The target was 7-carboxy-7-deazaguanine synthase (queE) from Hyperthermus butylicus.

Target sequence: MSRSARRKTSALNTVLRVVEVFASIQGEGPFTGTYSVFVRLAGCNLRCPFCDTRYAWSLEAGKPLGVEELVEEIARYEPSLVVITGGEPLLQRHPLNSLVEGLESLGLRVQLETNGILPAPARDEQLWRVYHVVSPKDVPVRVPGAKLHPSWVDYARATGRAWFKFLVANEQHVREVAEYVAKLGIPRSRVYIMPLTPEKLDMKELLELHSRIASLAVKWRLNFSPRLHLLVQLP

Starting minibinder sequence: SEFARLAKIYQRAAERAKRKGDYEKAVYYLYLVAELALEKGDLELAIEYLEKAAEIAQRANLRELEARVYELLARVYEALGDKEKAEEYRRKAEEIREG

All structures and outcomes here were computed rather than measured, so every statement about binding is a prediction from a modelled interface.

## Design 1: positions 4, 18 and 29

Three binder mutations, Ala4 to Leu, Lys18 to Leu and Tyr29 to Phe, left predicted binding about the same as in the starting design. Positions 4 and 18, in helix 1, had no lasting contact with the target before or after. In helix 2, Phe29 rested against the target's Pro198 just as Tyr29 had. Phenylalanine keeps the aromatic ring and lacks only the hydroxyl, which suggested that the ring was enough for this contact with proline. None of the mutations was carried forward.

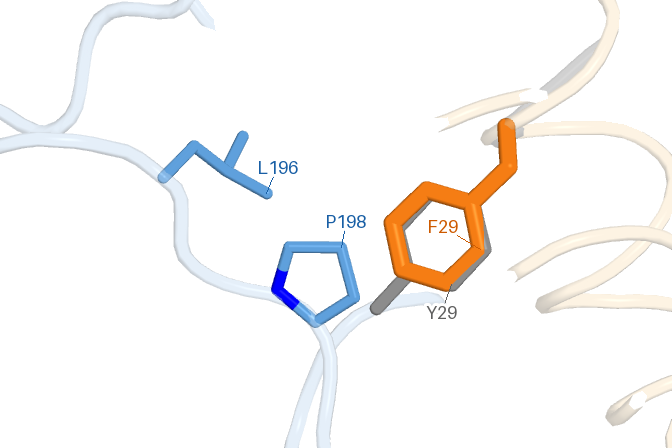
Tyr29 to Phe, with the old side chain in gray, the new one in orange and the target's Leu196 and Pro198 in blue. In every panel, a dashed line is a polar contact in that particular model; the discussion ignores those that don't recur across predictions.

## Design 2: positions 4, 9 and 18

With Ala4 to Leu, Ile9 to Val and Lys18 to Leu, all in helix 1, the design probably ranked worse than the starting one. The two leucines again formed no stable contact with the target. Val9 lay against the target's Leu201 and Glu205, as Ile9 had, but valine is a carbon smaller and may have filled that space less well. Since the leucines had done no evident harm in design 1, valine was the likelier cause of any loss. The starting design remained the best design so far.

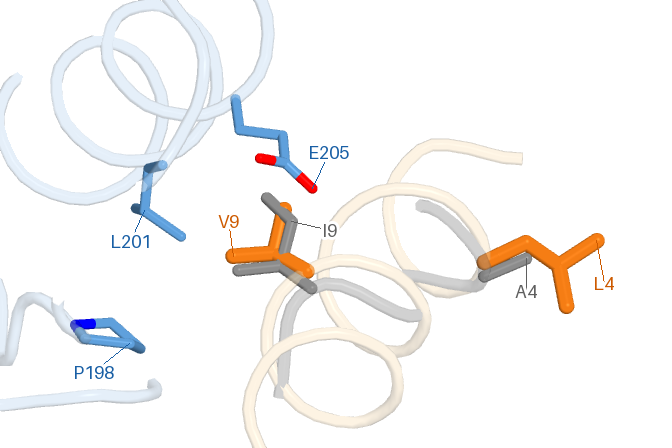
Ile9 to Val and Ala4 to Leu, with the target's Pro198, Leu201 and Glu205.

## Design 3: position 75

The single mutation Arg75 to Lys, in helix 4, was predicted to stabilize the complex. It kept the positive charge on a smaller end group, and neither residue made persistent contact with the target. Elsewhere, the binder's Glu35 settled against the target's His173, to which it was already hydrogen bonded. The benefit may have been indirect, as the contacts at position 75 did not explain it. This became the best design so far.

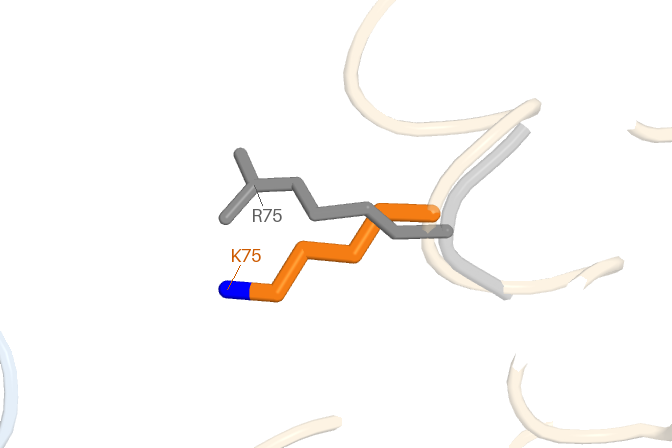
Arg75 to Lys, with no target residue near enough to be drawn.

## Design 4: positions 4, 18, 24 and 75

Ala4 to Leu, Lys18 to Leu, Glu24 to Asp and the reversal Lys75 to Arg were made together, and the modelled interface improved on design 3. Only position 24, in helix 2, touched the target consistently. Like the glutamate before it, Asp24 sat against the target's Pro49 and formed a salt bridge with its Arg54. Nearby, the binder's loop residue Asp22 lost its own bridge to Arg54, and the binder's Lys25 no longer lay against the target's Phe50.

Aspartate carries the same charge on a shorter, less flexible side chain, which may have suited the distance to Arg54. It was the most plausible source of the gain, because the leucines had brought no visible benefit earlier, but it was not tested alone. All four mutations were carried forward.

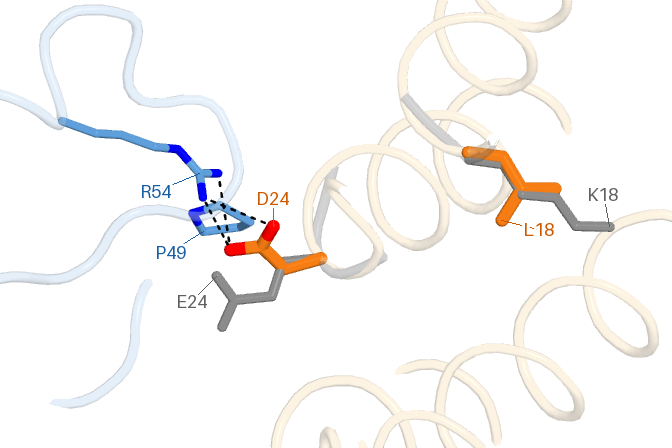
Glu24 to Asp and Lys18 to Leu, with the target's Pro49 and Arg54.

## Design 5: positions 24 and 67

Asp24 to Glu with Ala67 to Glu was expected to give a weaker binder than design 4. Glu24 stayed against the target's Pro49 but lost the salt bridge to Arg54, which paired with the binder's Asp22 instead. Position 67, in helix 4, had no regular target contact as either residue.

Other contacts shifted too. The binder's Tyr31 gained a hydrogen bond to the target's Arg142, while its Glu2, Glu35 and Leu36 lost close packing with the target's Arg212, His173 and Asn170, respectively. Either mutation could have been responsible, and neither was kept.

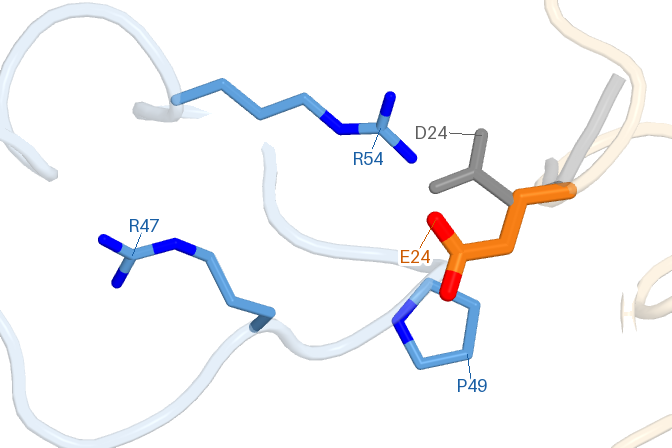
Asp24 to Glu, with the target's Arg47, Pro49 and Arg54.

## Design 6: positions 20 and 24

The combination of Lys20 to Arg and Asp24 to Glu ranked worse than design 4. In helix 1, Arg20 preserved the salt bridge that lysine had made with the target's Glu199, and Glu24 kept both its Pro49 contact and its bridge to Arg54. The mutated residues' own contacts therefore did not explain the result. The binder's Asp22 regained its bridge to Arg54 but also came near Glu199, so repulsion between the acids was one possible cost. Design 4 stayed in place.

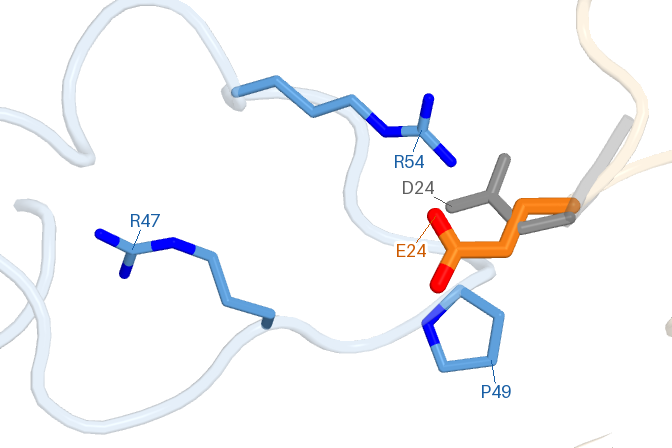
Asp24 to Glu, shown beside Arg47, Pro49 and Arg54 of the target.

## Design 7: positions 24 and 78

After Asp24 to Glu and Glu78 to Arg, predicted binding was weaker than for the best design so far. Glu24 only grazed the target's Pro49 and Arg54, where aspartate had held both. The binder's Asp22 again paired with Arg54, and its Leu36 lost contact with the target's Asn170. The charge reversal at position 78, in helix 4, involved no sustained target contact, making a poor fit of the longer acid the simpler explanation. Both mutations were dropped.

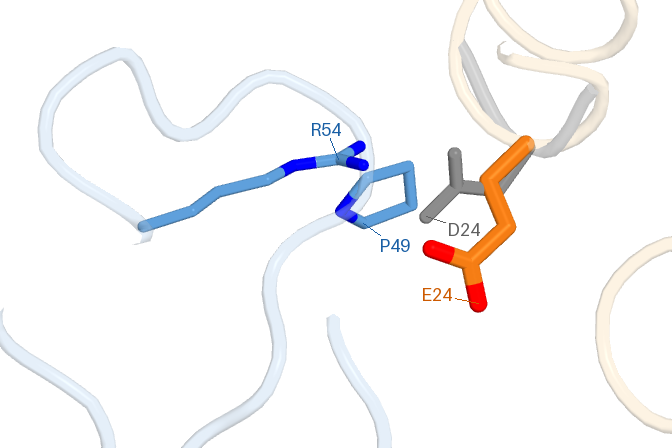
Asp24 to Glu, with the target's Pro49 and Arg54.

## Design 8: positions 20 and 24

Lys20 to Glu together with Asp24 to Glu was predicted to destabilize the complex relative to design 4. Reversing the charge at position 20 switched its salt bridge from the target's Glu199 to the adjacent Lys200, so this loop offered a partner for either charge. Glu24 still touched Pro49 but ceded Arg54 to the binder's Asp22. Glu24 had now fared worse alongside several different mutations, strengthening the inference that aspartate fitted better. Design 4 remained the best design so far.

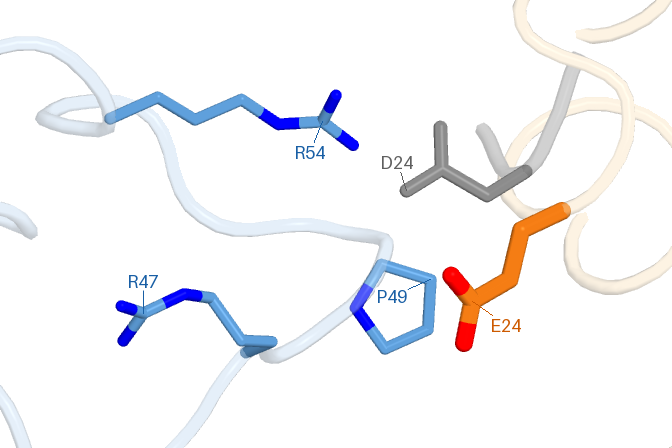
Asp24 to Glu, with Arg47, Pro49 and Arg54 drawn from the target.

## Design 9: positions 68 and 71

Arg68 to Leu and Glu71 to Gln, both in helix 4, gave stronger predicted binding than design 4. Arg68 had hydrogen bonded to the backbone of the target's Val141 and Arg142 while lying against Arg142, which is also positively charged. Leu68 gave up those hydrogen bonds and kept the packing. Arg142 gained a salt bridge with the binder's Glu35, although it also lay near the like charge of the binder's Arg75. Position 71 made no lasting target contact in either form.

A reasonable reading was that leucine offered Arg142 a neutral surface and left it free to pair with an acid, though a contribution from Gln71 could not be excluded. Both mutations were carried forward.

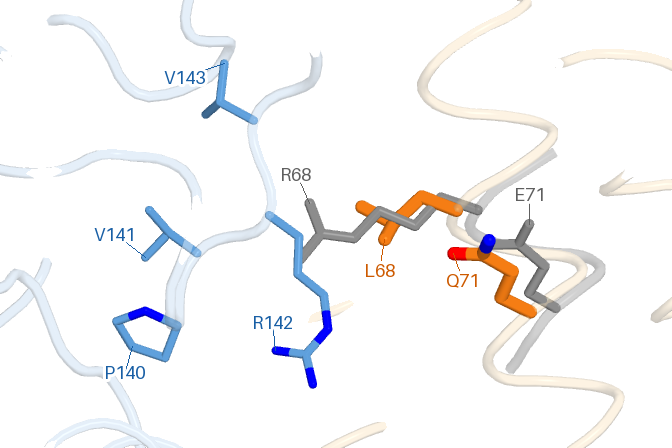
Arg68 to Leu and Glu71 to Gln, with the target's Pro140, Val141, Arg142 and Val143.

## Design 10: position 71

On its own, Gln71 to Asp ranked about level with design 9. Neither side chain engaged the target consistently, and the position appeared to tolerate either an amide or an acid. This hinted that removing the charge at 71 had mattered less in design 9 than the change at 68. Gln71 was retained.

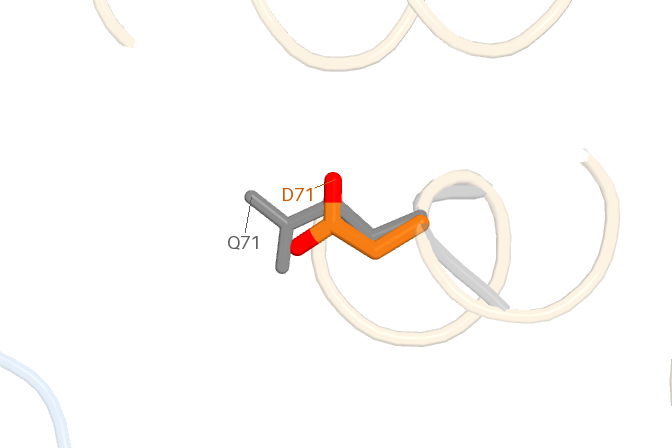
Gln71 to Asp, with no target residue close enough to appear.

## Design 11: positions 24, 68 and 71

With Asp24 to Glu, Leu68 to Glu and Gln71 to Glu, the modelled interface deteriorated from design 9. Glu68 lay against the target's Arg142 but formed no salt bridge, despite the opposite charges, and Glu71 found no stable partner on the target. Glu24 kept Pro49 and lost its bridge to Arg54. The binder's Lys25, Leu36 and Leu65 also lost packing with the target's Arg54, Asn170 and Pro49, respectively. Because Glu24 was present, the effect of an acid at 68 stayed unresolved. The mutations were not kept.

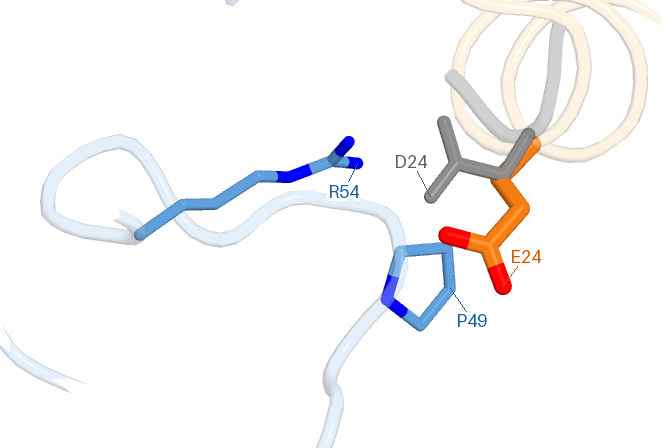
Asp24 to Glu, shown with Pro49 and Arg54 of the target.

## Design 12: position 35

Glu35 to Tyr, a single mutation in helix 2, was expected to make a weaker binder than design 9. Glu35 had combined a salt bridge to the target's Arg142 with hydrogen bonds to Asn170 and His173. Tyr35 instead hydrogen bonded to the target's Arg142 and Glu176 and lay across Asn170, Gln172 and His173. Farther away, the target's Leu209 exchanged the binder's Leu6 for Ile9 and Tyr10, and the binder's Leu65 lost Pro49. The ring's broader packing apparently could not make up for losing a charged group in this polar site. Glu35 was kept.

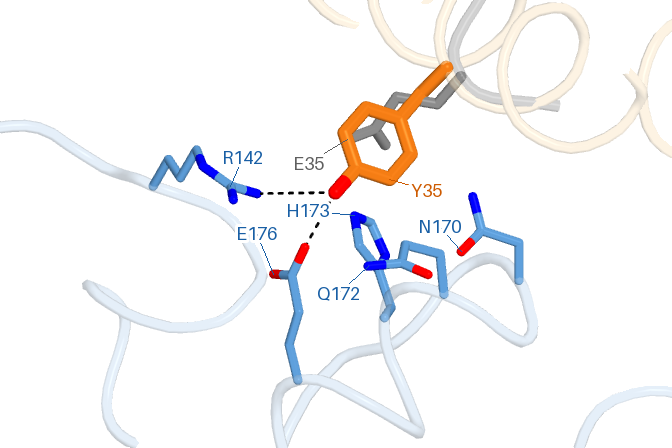
Glu35 to Tyr, with the target's Arg142, Asn170, Gln172, His173 and Glu176.

## Design 13: positions 24, 68 and 71

The design carrying Asp24 to Glu, Leu68 to Arg and Gln71 to Asp ranked far worse than design 9. Arg68 recovered its hydrogen bonds to the backbone of the target's Val141 and Arg142, but put a positive charge beside Arg142, whose salt bridge with the binder's Glu35 disappeared. Glu24 lost Arg54 and merely brushed Pro49. The binder's Tyr28 also lost its hydrogen bond to the Val141 backbone, and its Leu36 came away from Asn170.

Asp71 had no persistent target contact and had been neutral alone, so the large drop probably reflected disruption around both target arginines at once. Design 9 remained the best design so far.

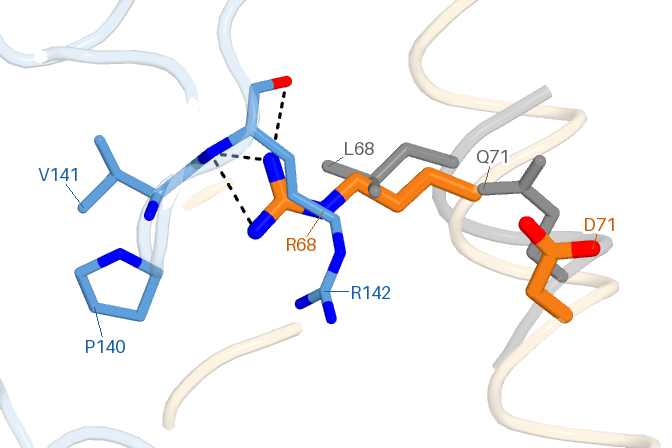
Leu68 to Arg and Gln71 to Asp, with the target's Pro140, Val141 and Arg142.

## Design 14: positions 24, 68 and 71

Asp24 to Glu, Leu68 to Tyr and Gln71 to Glu together weakened predicted binding compared with design 9. Tyr68 maintained the packing against the target's Arg142 and added a hydrogen bond to its backbone, while Glu71 had no regular target contact. Glu24 lost the Arg54 salt bridge and only skimmed the target's Arg47 and Pro49, and the binder's Lys25 no longer rested on Arg54. Those losses could have accounted for the result, leaving tyrosine's own effect uncertain. None of the mutations was adopted.

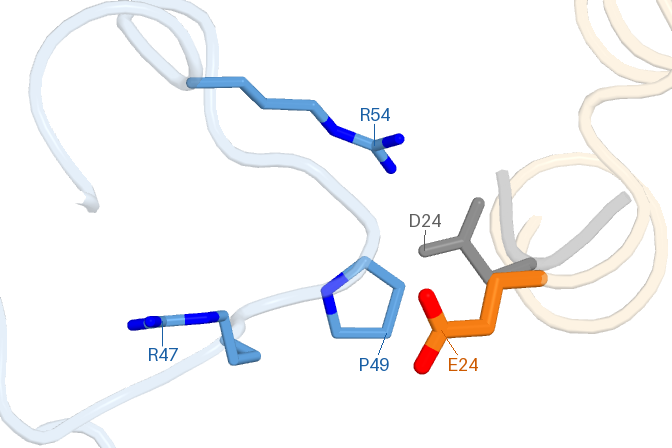
Asp24 to Glu, alongside the target's Arg47, Pro49 and Arg54.

## The final design and what the predictions favor

Design 9 was the best overall and ranked far better than the starting design, with a confidently predicted interface. It differed from the start by Ala4 to Leu, Lys18 to Leu, Glu24 to Asp, Arg68 to Leu and Glu71 to Gln.

Final sequence: SEFLRLAKIYQRAAERALRKGDYDKAVYYLYLVAELALEKGDLELAIEYLEKAAEIAQRANLRELEALVYQLLARVYEALGDKEKAEEYRRKAEEIREG

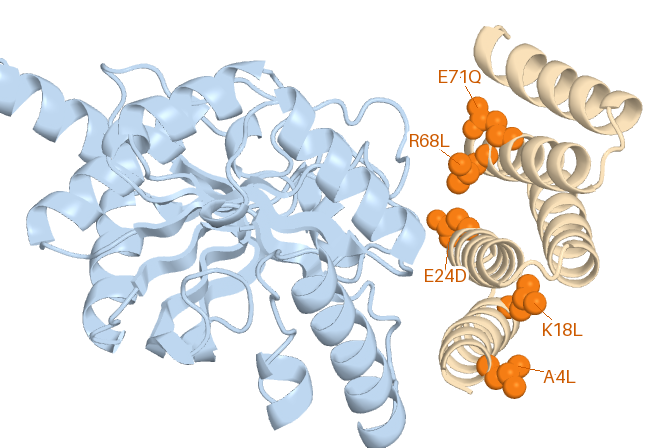
The whole final complex, with the target in pale blue, the binder in pale orange and the side chains that differ from the start as orange spheres.

Helices 1 and 2 carried most of the modelled interface through nonpolar and aromatic side chains. The binder's Leu6 and Ile9 met the target's Leu209 and Leu201, its Tyr10, Ala13 and Tyr29 gathered around Pro198, its Tyr28 covered Pro49 and Phe50, and its Leu32 lay on Ala169 and Leu196. Around these, the binder's Glu2, Arg5, Arg12 and Lys25 formed salt bridges with the target's Arg212, Glu208, Glu205 and Glu199, respectively. Of these binder positions only 9 and 29 were varied: isoleucine was probably preferable to valine at 9, and either tyrosine or phenylalanine seemed to serve at 29. Positions 4, 18 and 71 showed no clear preference. Lysine at 75 helped when tested alone but was never tried in the final background.

Above all, the predictions favor a binder that accommodates the target's Arg54 and Arg142. That means a short acid, aspartate, at 24 for Arg54 and Pro49, a glutamate at 35 for Arg142, Asn170 and His173, and an uncharged side chain such as leucine at 68 against Arg142. The preference at 35 rested on a single mutation, while those at 24 and 68 were inferred from combinations. The predictions argue against lengthening the acid at 24, trading the charge at 35 for a tyrosine ring, or placing arginine at 68, even though it offers extra hydrogen bonds.